Scientist: What surface does this 84-residue minibinder cover on its target, a tyrosine-protein phosphatase domain-containing protein from Panpulmonata?

The target sequence is MLLSPPGPMLGTVEDFWSLVWSENSRLIAMLCRIVERCQNQSYKYWPEVGECLDVDDVIIKTDVEDDRGTHIIRKIGLRHMKTGERRDVIHLQFLSWPDNSLPCLPTFLTFWKTFRKYKCPSSGLPIIHCRLAHVTY

The starting binder is GELSLSEEAAIGLFDSPDGFPGFSPEEREALRRVIRLQARLLRADDLEAFKKEADKLIDILSKFGDKDQIKEAKEQIEEILSSQ

The predicted pose of the binder on its target:
Amino acid sequence: MLLSPPGPMLGTVEDFWSLVWSENSRLIAMLCRIVERCQNQSYKYWPEVGECLDVDDVIIKTDVEDDRGTHIIRKIGLRHMKTGERRDVIHLQFLSWPDNSLPCLPTFLTFWKTFRKYKCPSSGLPIIHCRLAHVTY
Amino acid sequence: GELSLSEEAAIGLFDSPDGFPGFSPEEREALRRVIRLQARLLRADDLEAFKKEADKLIDILSKFGDKDQIKEAKEQIEEILSSQ
Repeated sequence: MLLSPPGPMLGTVEDFWSLVWSENSRLIAMLCRIVERCQNQSYKYWPEVGECLDVDDVIIKTDVEDDRGTHIIRKIGLRHMKTGERRDVIHLQFLSWPDNSLPCLPTFLTFWKTFRKYKCPSSGLPIIHCRLAHVTY
Repeated sequence: GELSLSEEAAIGLFDSPDGFPGFSPEEREALRRVIRLQARLLRADDLEAFKKEADKLIDILSKFGDKDQIKEAKEQIEEILSSQ
């Protein structure tokens, strides 16, 4: 499973958050919009602001959502239920990717500046993904 | 070497059965390359690596992209290189 092509092998929200925890990642870059009600499944794997999602032994909570128009910045809190360990993860979602078009490069470069601002050498590698092929809540 | 977990996640999304409908095969291949370059650009550790990946991205998008966007992107890249 580890380091396999994504899609079917990263097809659950549980697998995604387990990866984030096990890799000690503190920054996620999502390079696409949520595909909602398009094919059968939602690609949204995080809870609404102020709500929690229980995933295996980790509680996921979206604390802040800051919509900049061309991208969204979220602060997501993780807490391990058995140890009480807490982590904050910054989630950056790039929105300037029109359906059936090439991505907008100038707005991506703005997104790159935001990403670089949050990049932290002391944590695990950032997670960078486009679409999850199949996501089940 | 082998791809990192994050790189594999990004790469696999291009091969989804749902793909990118409405794109020609040539456009889909360019899009796959663009997404990979965007990910490498995000992972660039220094300005030399950034410039290397940005130049490749500009080259691909100059063939298929909007000329005004390419001009603006080049200006942003030069600003990044001079301010860092």

Colleague: It covers a largely hydrophobic target helix from L105 to R116, the preceding loop from W97 to C104, and nearby strand residues such as I128. All structures and outcomes here are computed, with no experiment behind them.

Scientist: Each candidate modifies the incumbent, the best binder so far. Binder S6 grazes target I128, and Q84 has no stable contact. Is S6L with Q84T an upgrade or a downgrade?

Colleague: A large predicted downgrade, so the starting design stays. The candidate cannot be placed reliably on the target, leaving no contacts to explain why.

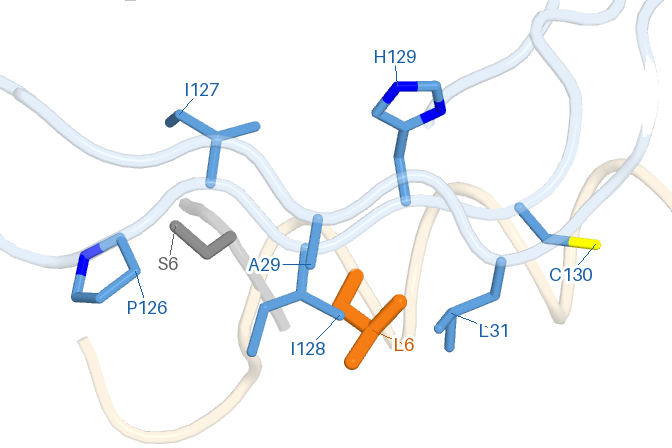
S6L overlaid on the earlier pose near target I128, with the old side chain gray, the new one orange and target residues blue. Here and below, any dashes link polar atoms that lie close in one sampled model; the description keeps to bonds found in a majority of the models.

Scientist: Binder F23, in a loop, touches target N100 and S101, while Q38 in helix 2 meets target F108. Does F23L with Q38W help or hurt?

Colleague: It hurts predicted binding badly. L23 keeps only target N100, while W38 touches target L31 and F108 in a shifted pose. Tryptophan may be too bulky, or the loop may miss its ring.

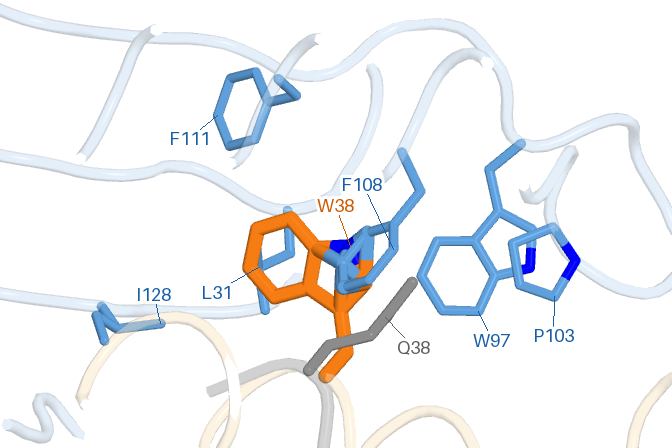
Q38W among target L31, W97, P103 and F108.

Scientist: Binder L61, in helix 3, rests against target L102 and L105. Which way does affinity move with L61Y?

Colleague: Upward, in the prediction, making this the incumbent. Y61 keeps both contacts, adds target P103 and hydrogen-bonds to its backbone. Tyrosine probably suits this spot because its ring covers hydrophobic side chains while its hydroxyl reaches an exposed carbonyl. The pose also shifts, trading several contacts elsewhere.

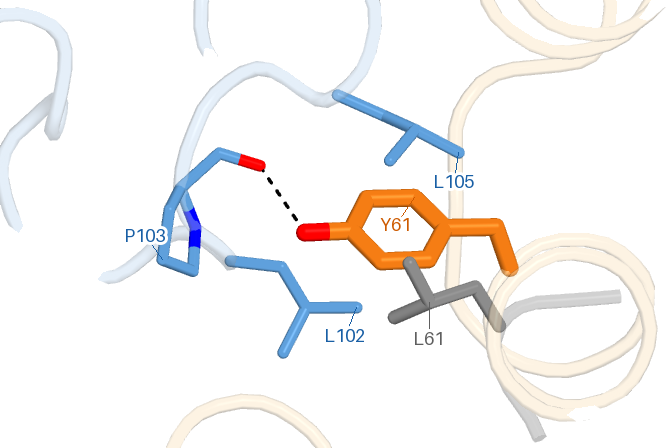
L61Y beside target L102, P103 and L105.

Scientist: Binder L5 has no lasting contact, while I80 in helix 4 meets target W112 and K113. With L5F and I80Q, does the binder hold on any differently?

Colleague: Not really, as modelled, so neither is kept. F5 skims target L19, and Q80 retains W112 but loses K113. New contacts from binder L41 and L42 may compensate.

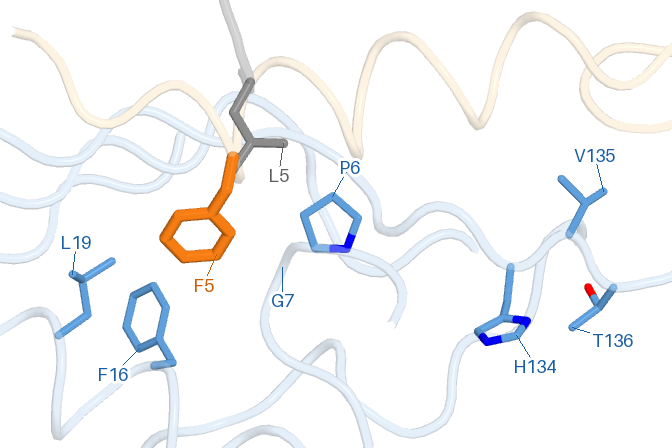
L5F near target F16 and L19.

Scientist: Binder F14, in helix 1, lacks a regular partner, and Q38 touches target F108. Does F14Q with Q38F reduce affinity?

Colleague: No, predicted affinity increases, and both changes enter the incumbent. Q14 remains unengaged, while F38 lies against target W97, P103 and F108. Phenylalanine plausibly fills this aromatic hollow better than polar glutamine, without tryptophan's bulk, though its effect is not separated from that of F14Q.

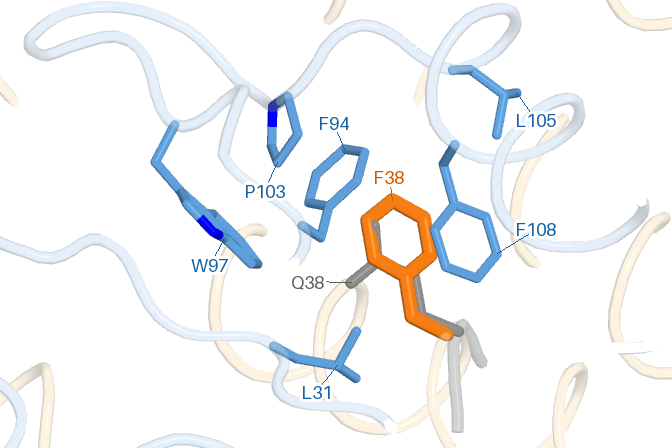
Q38F among target W97, P103 and F108.

Scientist: In binder helix 2, E27 has no steady partner and A39 brushes target L31 and I128. Does E27K with A39V make a stronger binder?

Colleague: No, it is expected to bind about as well, and the incumbent stays. K27 hydrogen-bonds to the backbone of target N100, and V39 meets target I128. Binder Q69 loses target C104, perhaps offsetting those gains.

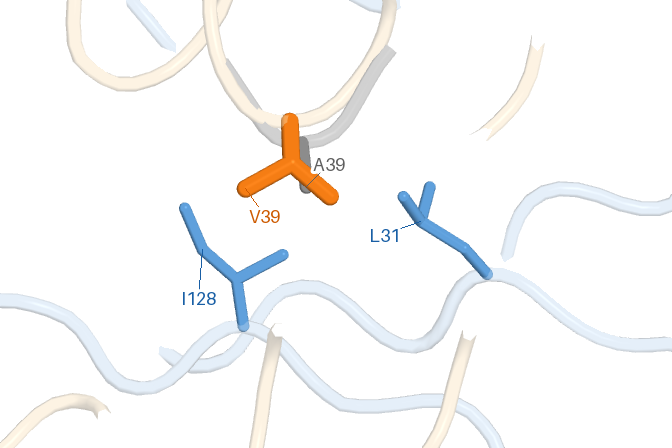
A39V beside target L31 and I128.

Scientist: Binder E8 in helix 1 grazes target S4, and loop residue F20 grazes target D99. Is E8Y with F20R an upgrade or a downgrade?

Colleague: Neither; a predicted sideways move, and not retained. Y8 only brushes target C130 and R20 finds no partner, so both seem peripheral.

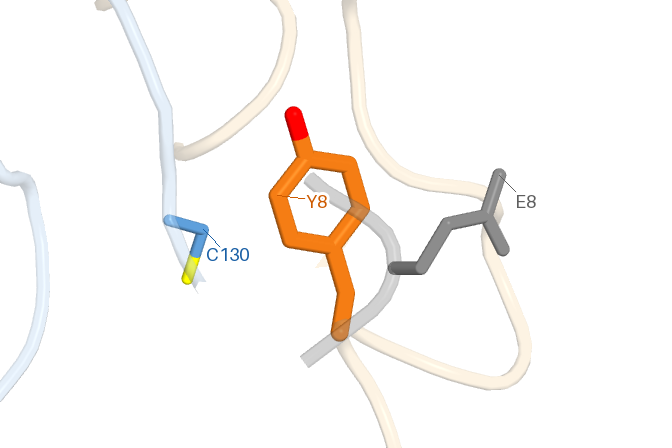
E8Y near target C130, with the old binder overlaid on the new pose.

Scientist: Binder I11, in helix 1, makes no consistent contact. Does I11E help or hurt?

Colleague: Neither, by the prediction, so isoleucine stays. Glutamate is also unengaged, which probably leaves its charge little to contribute.

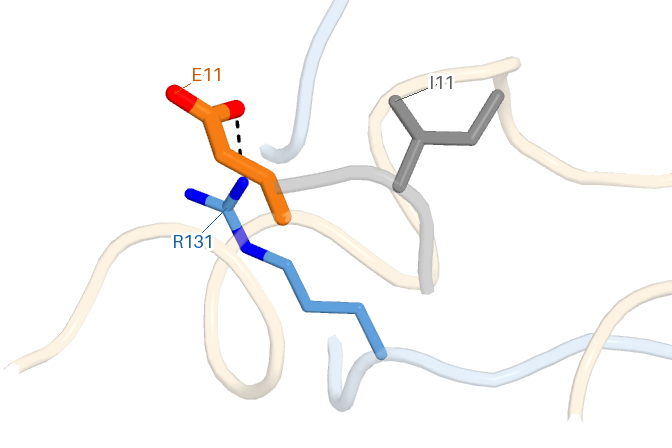
I11E near target R131, with the old binder overlaid on the new pose.

Scientist: Binder E2 has no settled contact, while I35 in helix 2 touches target W97 and C130. Where does affinity go with E2D and I35T?

Colleague: Nowhere; computed affinity stays put, as does the incumbent. D2 skims target S4 and P5, and T35 keeps only target W97. Threonine's methyl group may preserve enough of the packing.

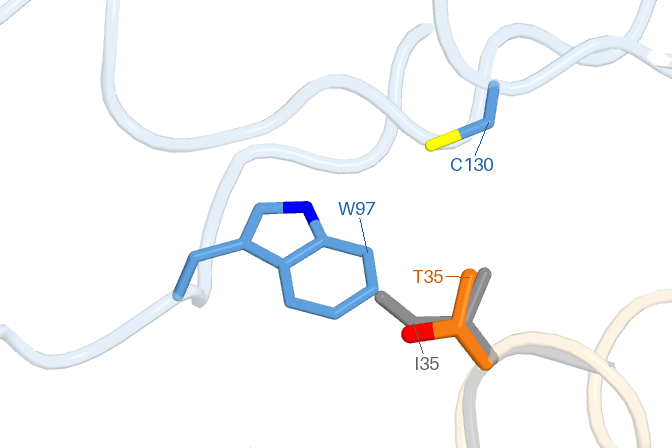
I35T beside target W97 and C130.

Scientist: Binder G19 sits in a loop without a target partner. Does G19D alter the binder's hold?

Colleague: Not really; the modelled hold is as before, and glycine stays. D19 forms a salt bridge with target R131, but the cost of taking both charges away from water may cancel the benefit.

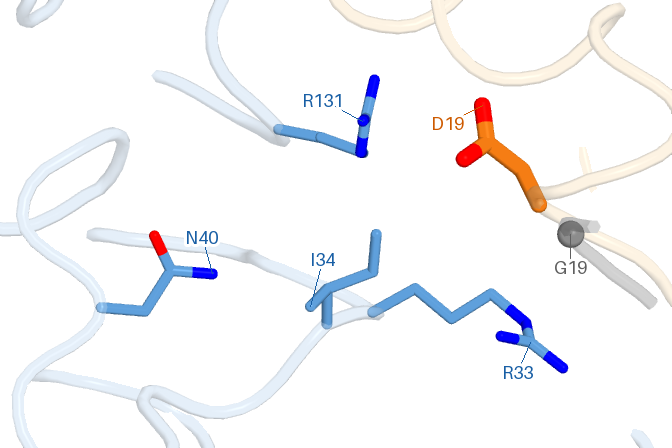
G19D near target R33 and R131.

Scientist: Binder S83, late in helix 4, has no stable contact. Does S83A reduce affinity?

Colleague: No, predicted affinity seems steady, and the change is dropped. Alanine makes no contact either, apparently lying too far away to matter.

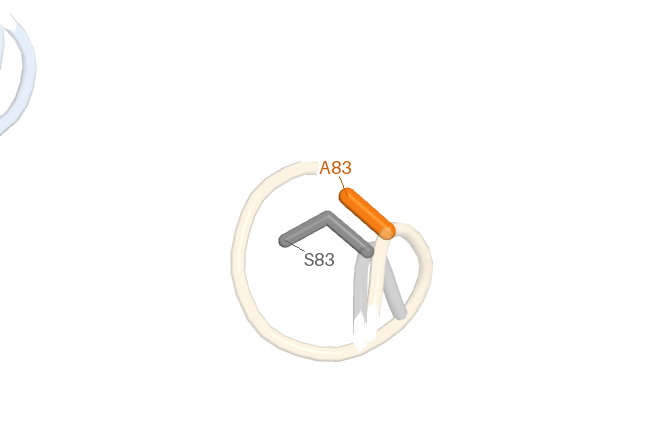
S83A, with no target residue close enough to draw.

Scientist: Binder R43 in helix 2 touches target I128. Y61 meets target L102, P103 and L105, with its hydrogen bond to P103. Does R43H with Y61W make a stronger binder?

Colleague: No, it is predicted to be weaker. H43 trades target I128 for a backbone hydrogen bond with K119. W61 keeps its neighbours but loses the hydrogen bond, suggesting that tyrosine's hydroxyl matters, although R43H may share the blame.

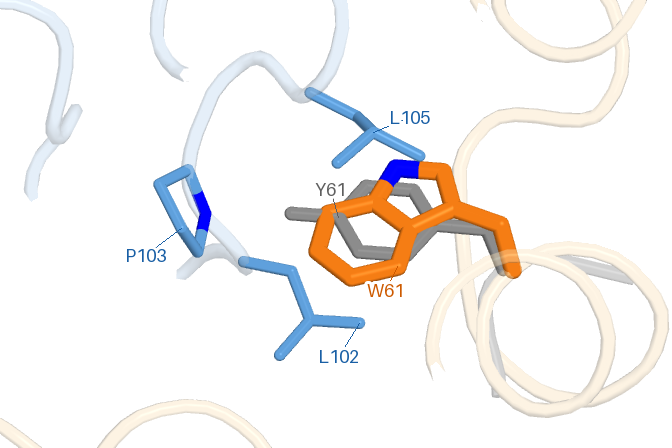
Y61W beside target L102, P103 and L105.

Scientist: Binder L57 in helix 3 lightly touches target L105, and E72 in helix 4 rests on target P106. Is L57K with E72K an upgrade or a downgrade?

Colleague: A steep predicted downgrade, with no dependable bound arrangement. Lysine at 57 might disturb hydrophobic packing, or the added positive charge might be unwelcome, but there are no contacts to decide it.

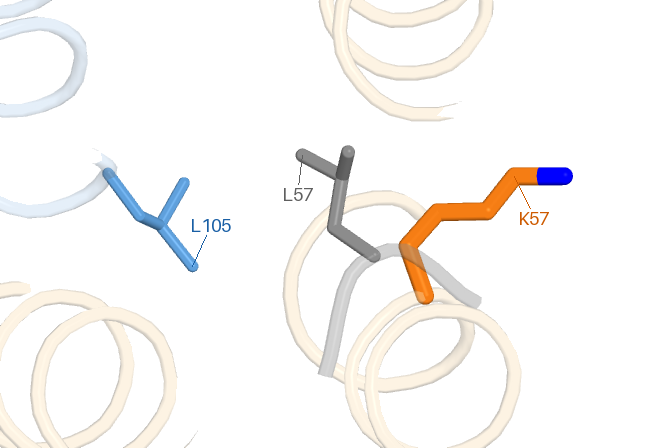
L57K overlaid on the earlier pose near target L105.

Scientist: Binder A9 in helix 1 lacks a partner, and I60 in helix 3 brushes target L102. Does A9G with I60T help or hurt?

Colleague: Neither, as computed, so the incumbent stands. G9 just reaches target C130 while T60 loses touch, and such marginal contacts probably count for little.

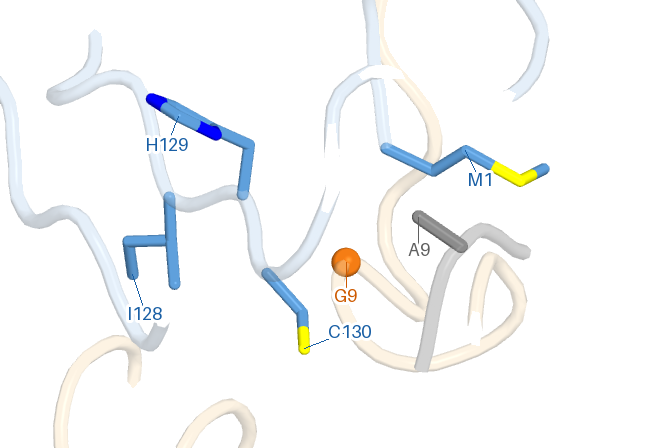
A9G near target C130, with the old binder overlaid on the new pose.

Scientist: Binder F38 lies against target W97, P103 and F108, and I60 grazes target L102. Which way does affinity move with F38I and I60E?

Colleague: Downward, in the prediction. I38 keeps target P103 and F108 but misses W97, and E60 has no partner. Isoleucine may lack the ring's reach, though the new charge at 60 could also contribute.

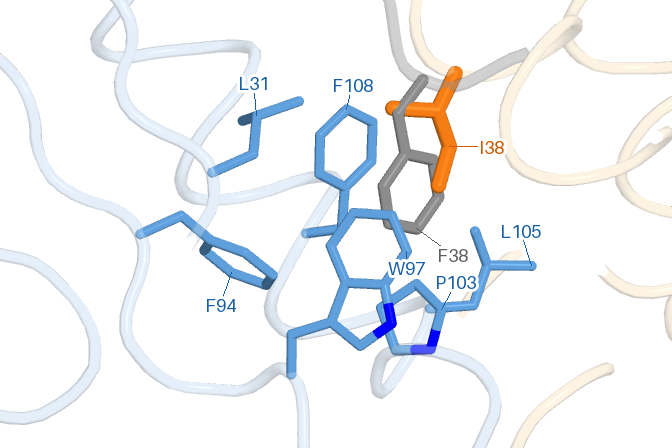
F38I among target W97, P103 and F108.

Scientist: Binder F20 only skims target D99. With F20Y, does the binder hold on differently?

Colleague: Not really, as modelled, so phenylalanine remains. Y20 settles against target N100, but binder A73 loses target P106, possibly an even trade.

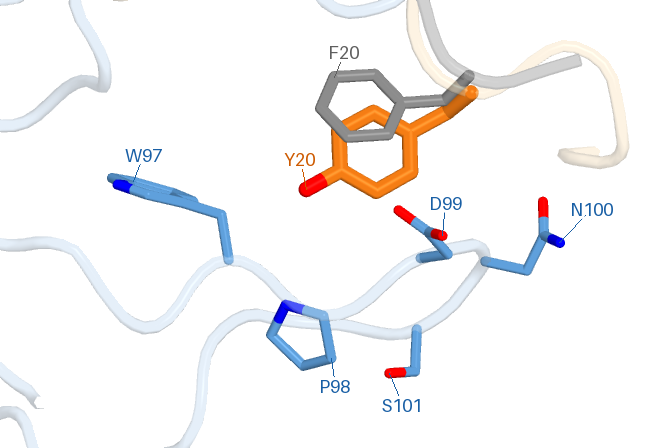
F20Y near target D99 and N100.

Scientist: Binder A9 has no regular contact. Does A9I reduce affinity?

Colleague: No, computed affinity seems steady, and alanine stays. The larger side chain still finds no partner, so its extra hydrophobic surface presumably goes unused.

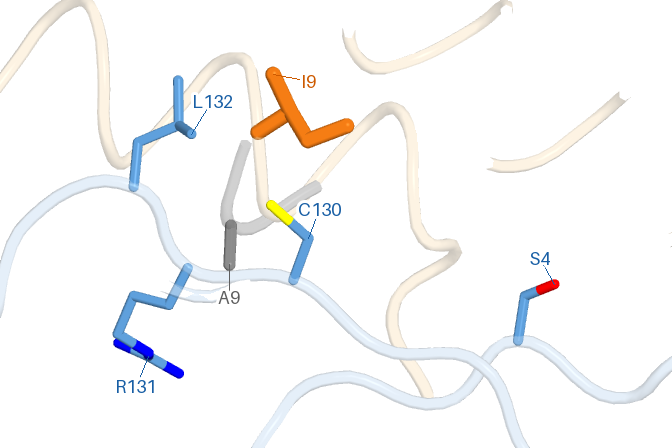
A9I near target S4 and C130.

Scientist: Binder F23 touches target N100 and S101, and I77 in helix 4 touches target L109. Does F23L with I77W make a stronger binder?

Colleague: No, a weaker one is predicted. Those contacts survive and W77 adds target L105, but binder Q76 loses its hydrogen bonds to target P106 and T110. Tryptophan may push helix 4 out of place, though F23L also appears in an earlier weakened candidate and could be responsible.

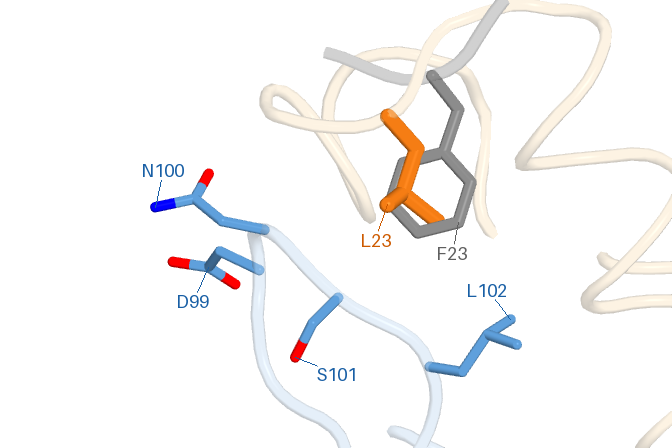
F23L beside target N100 and S101.

Scientist: Binder E8 makes glancing contact with target S4. Is E8A an upgrade or a downgrade?

Colleague: Neither; the prediction is a sideways move, and the change is not kept. A8 has no partner, suggesting that the old contact is dispensable.

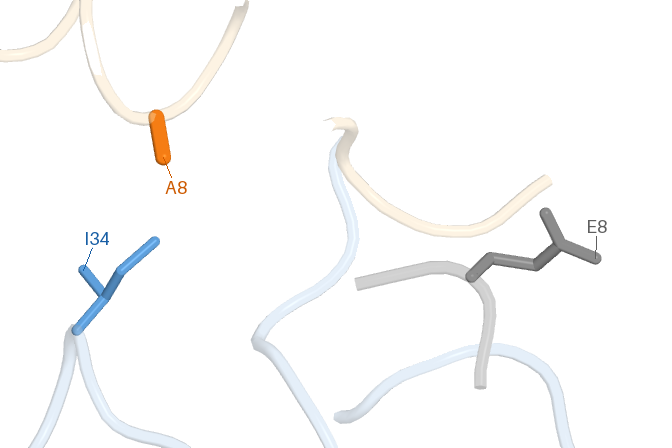
E8A near target I34, with the old binder overlaid on the new pose.

Scientist: Which design comes out best?

Colleague: The one carrying F14Q, Q38F and L61Y, which has a confidently modelled interface and is predicted to bind better than the start.

Its sequence is GELSLSEEAAIGLQDSPDGFPGFSPEEREALRRVIRLFARLLRADDLEAFKKEADKLIDIYSKFGDKDQIKEAKEQIEEILSSQ

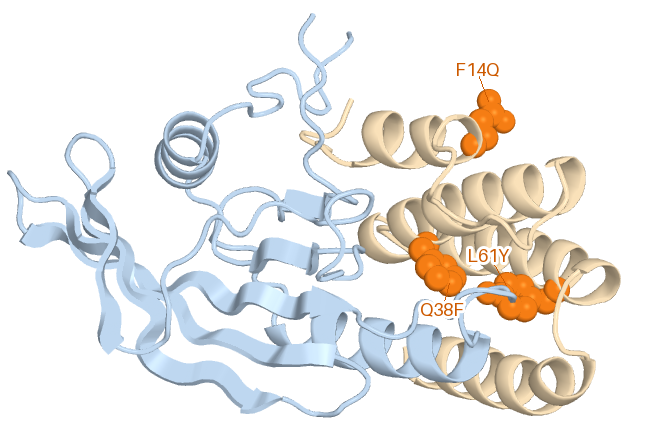
The final complex, with the target pale blue, the binder pale orange and the changed side chains as orange spheres.

Scientist: What does this target want from a binder?

Colleague: The predictions favor hydrophobic coverage of its helix and adjoining loop, edged with hydrogen bonds. The preferred design has phenylalanine at binder position 38, spanning target W97, P103 and F108, and tyrosine at 61, bonding to the target backbone. Binder L41 and L42 supply aliphatic contact around target F108, while F50 and I80 cover target W112. Binder Q69 and Q76 hydrogen-bond to the target helix, and binder D45 and E79 pair with target K119 and K113, respectively. Most of these supporting roles are inferred from contacts alone.

The predictions disfavor candidates with tryptophan at 38, 61 or 77, isoleucine at 38 or leucine at 23, as well as L57K with E72K and S6L with Q84T. All involve paired changes, so individual blame is uncertain. Extra contacts at the rim, even a salt bridge, bring no clear predicted gain, so a close fit at the centre appears to matter more.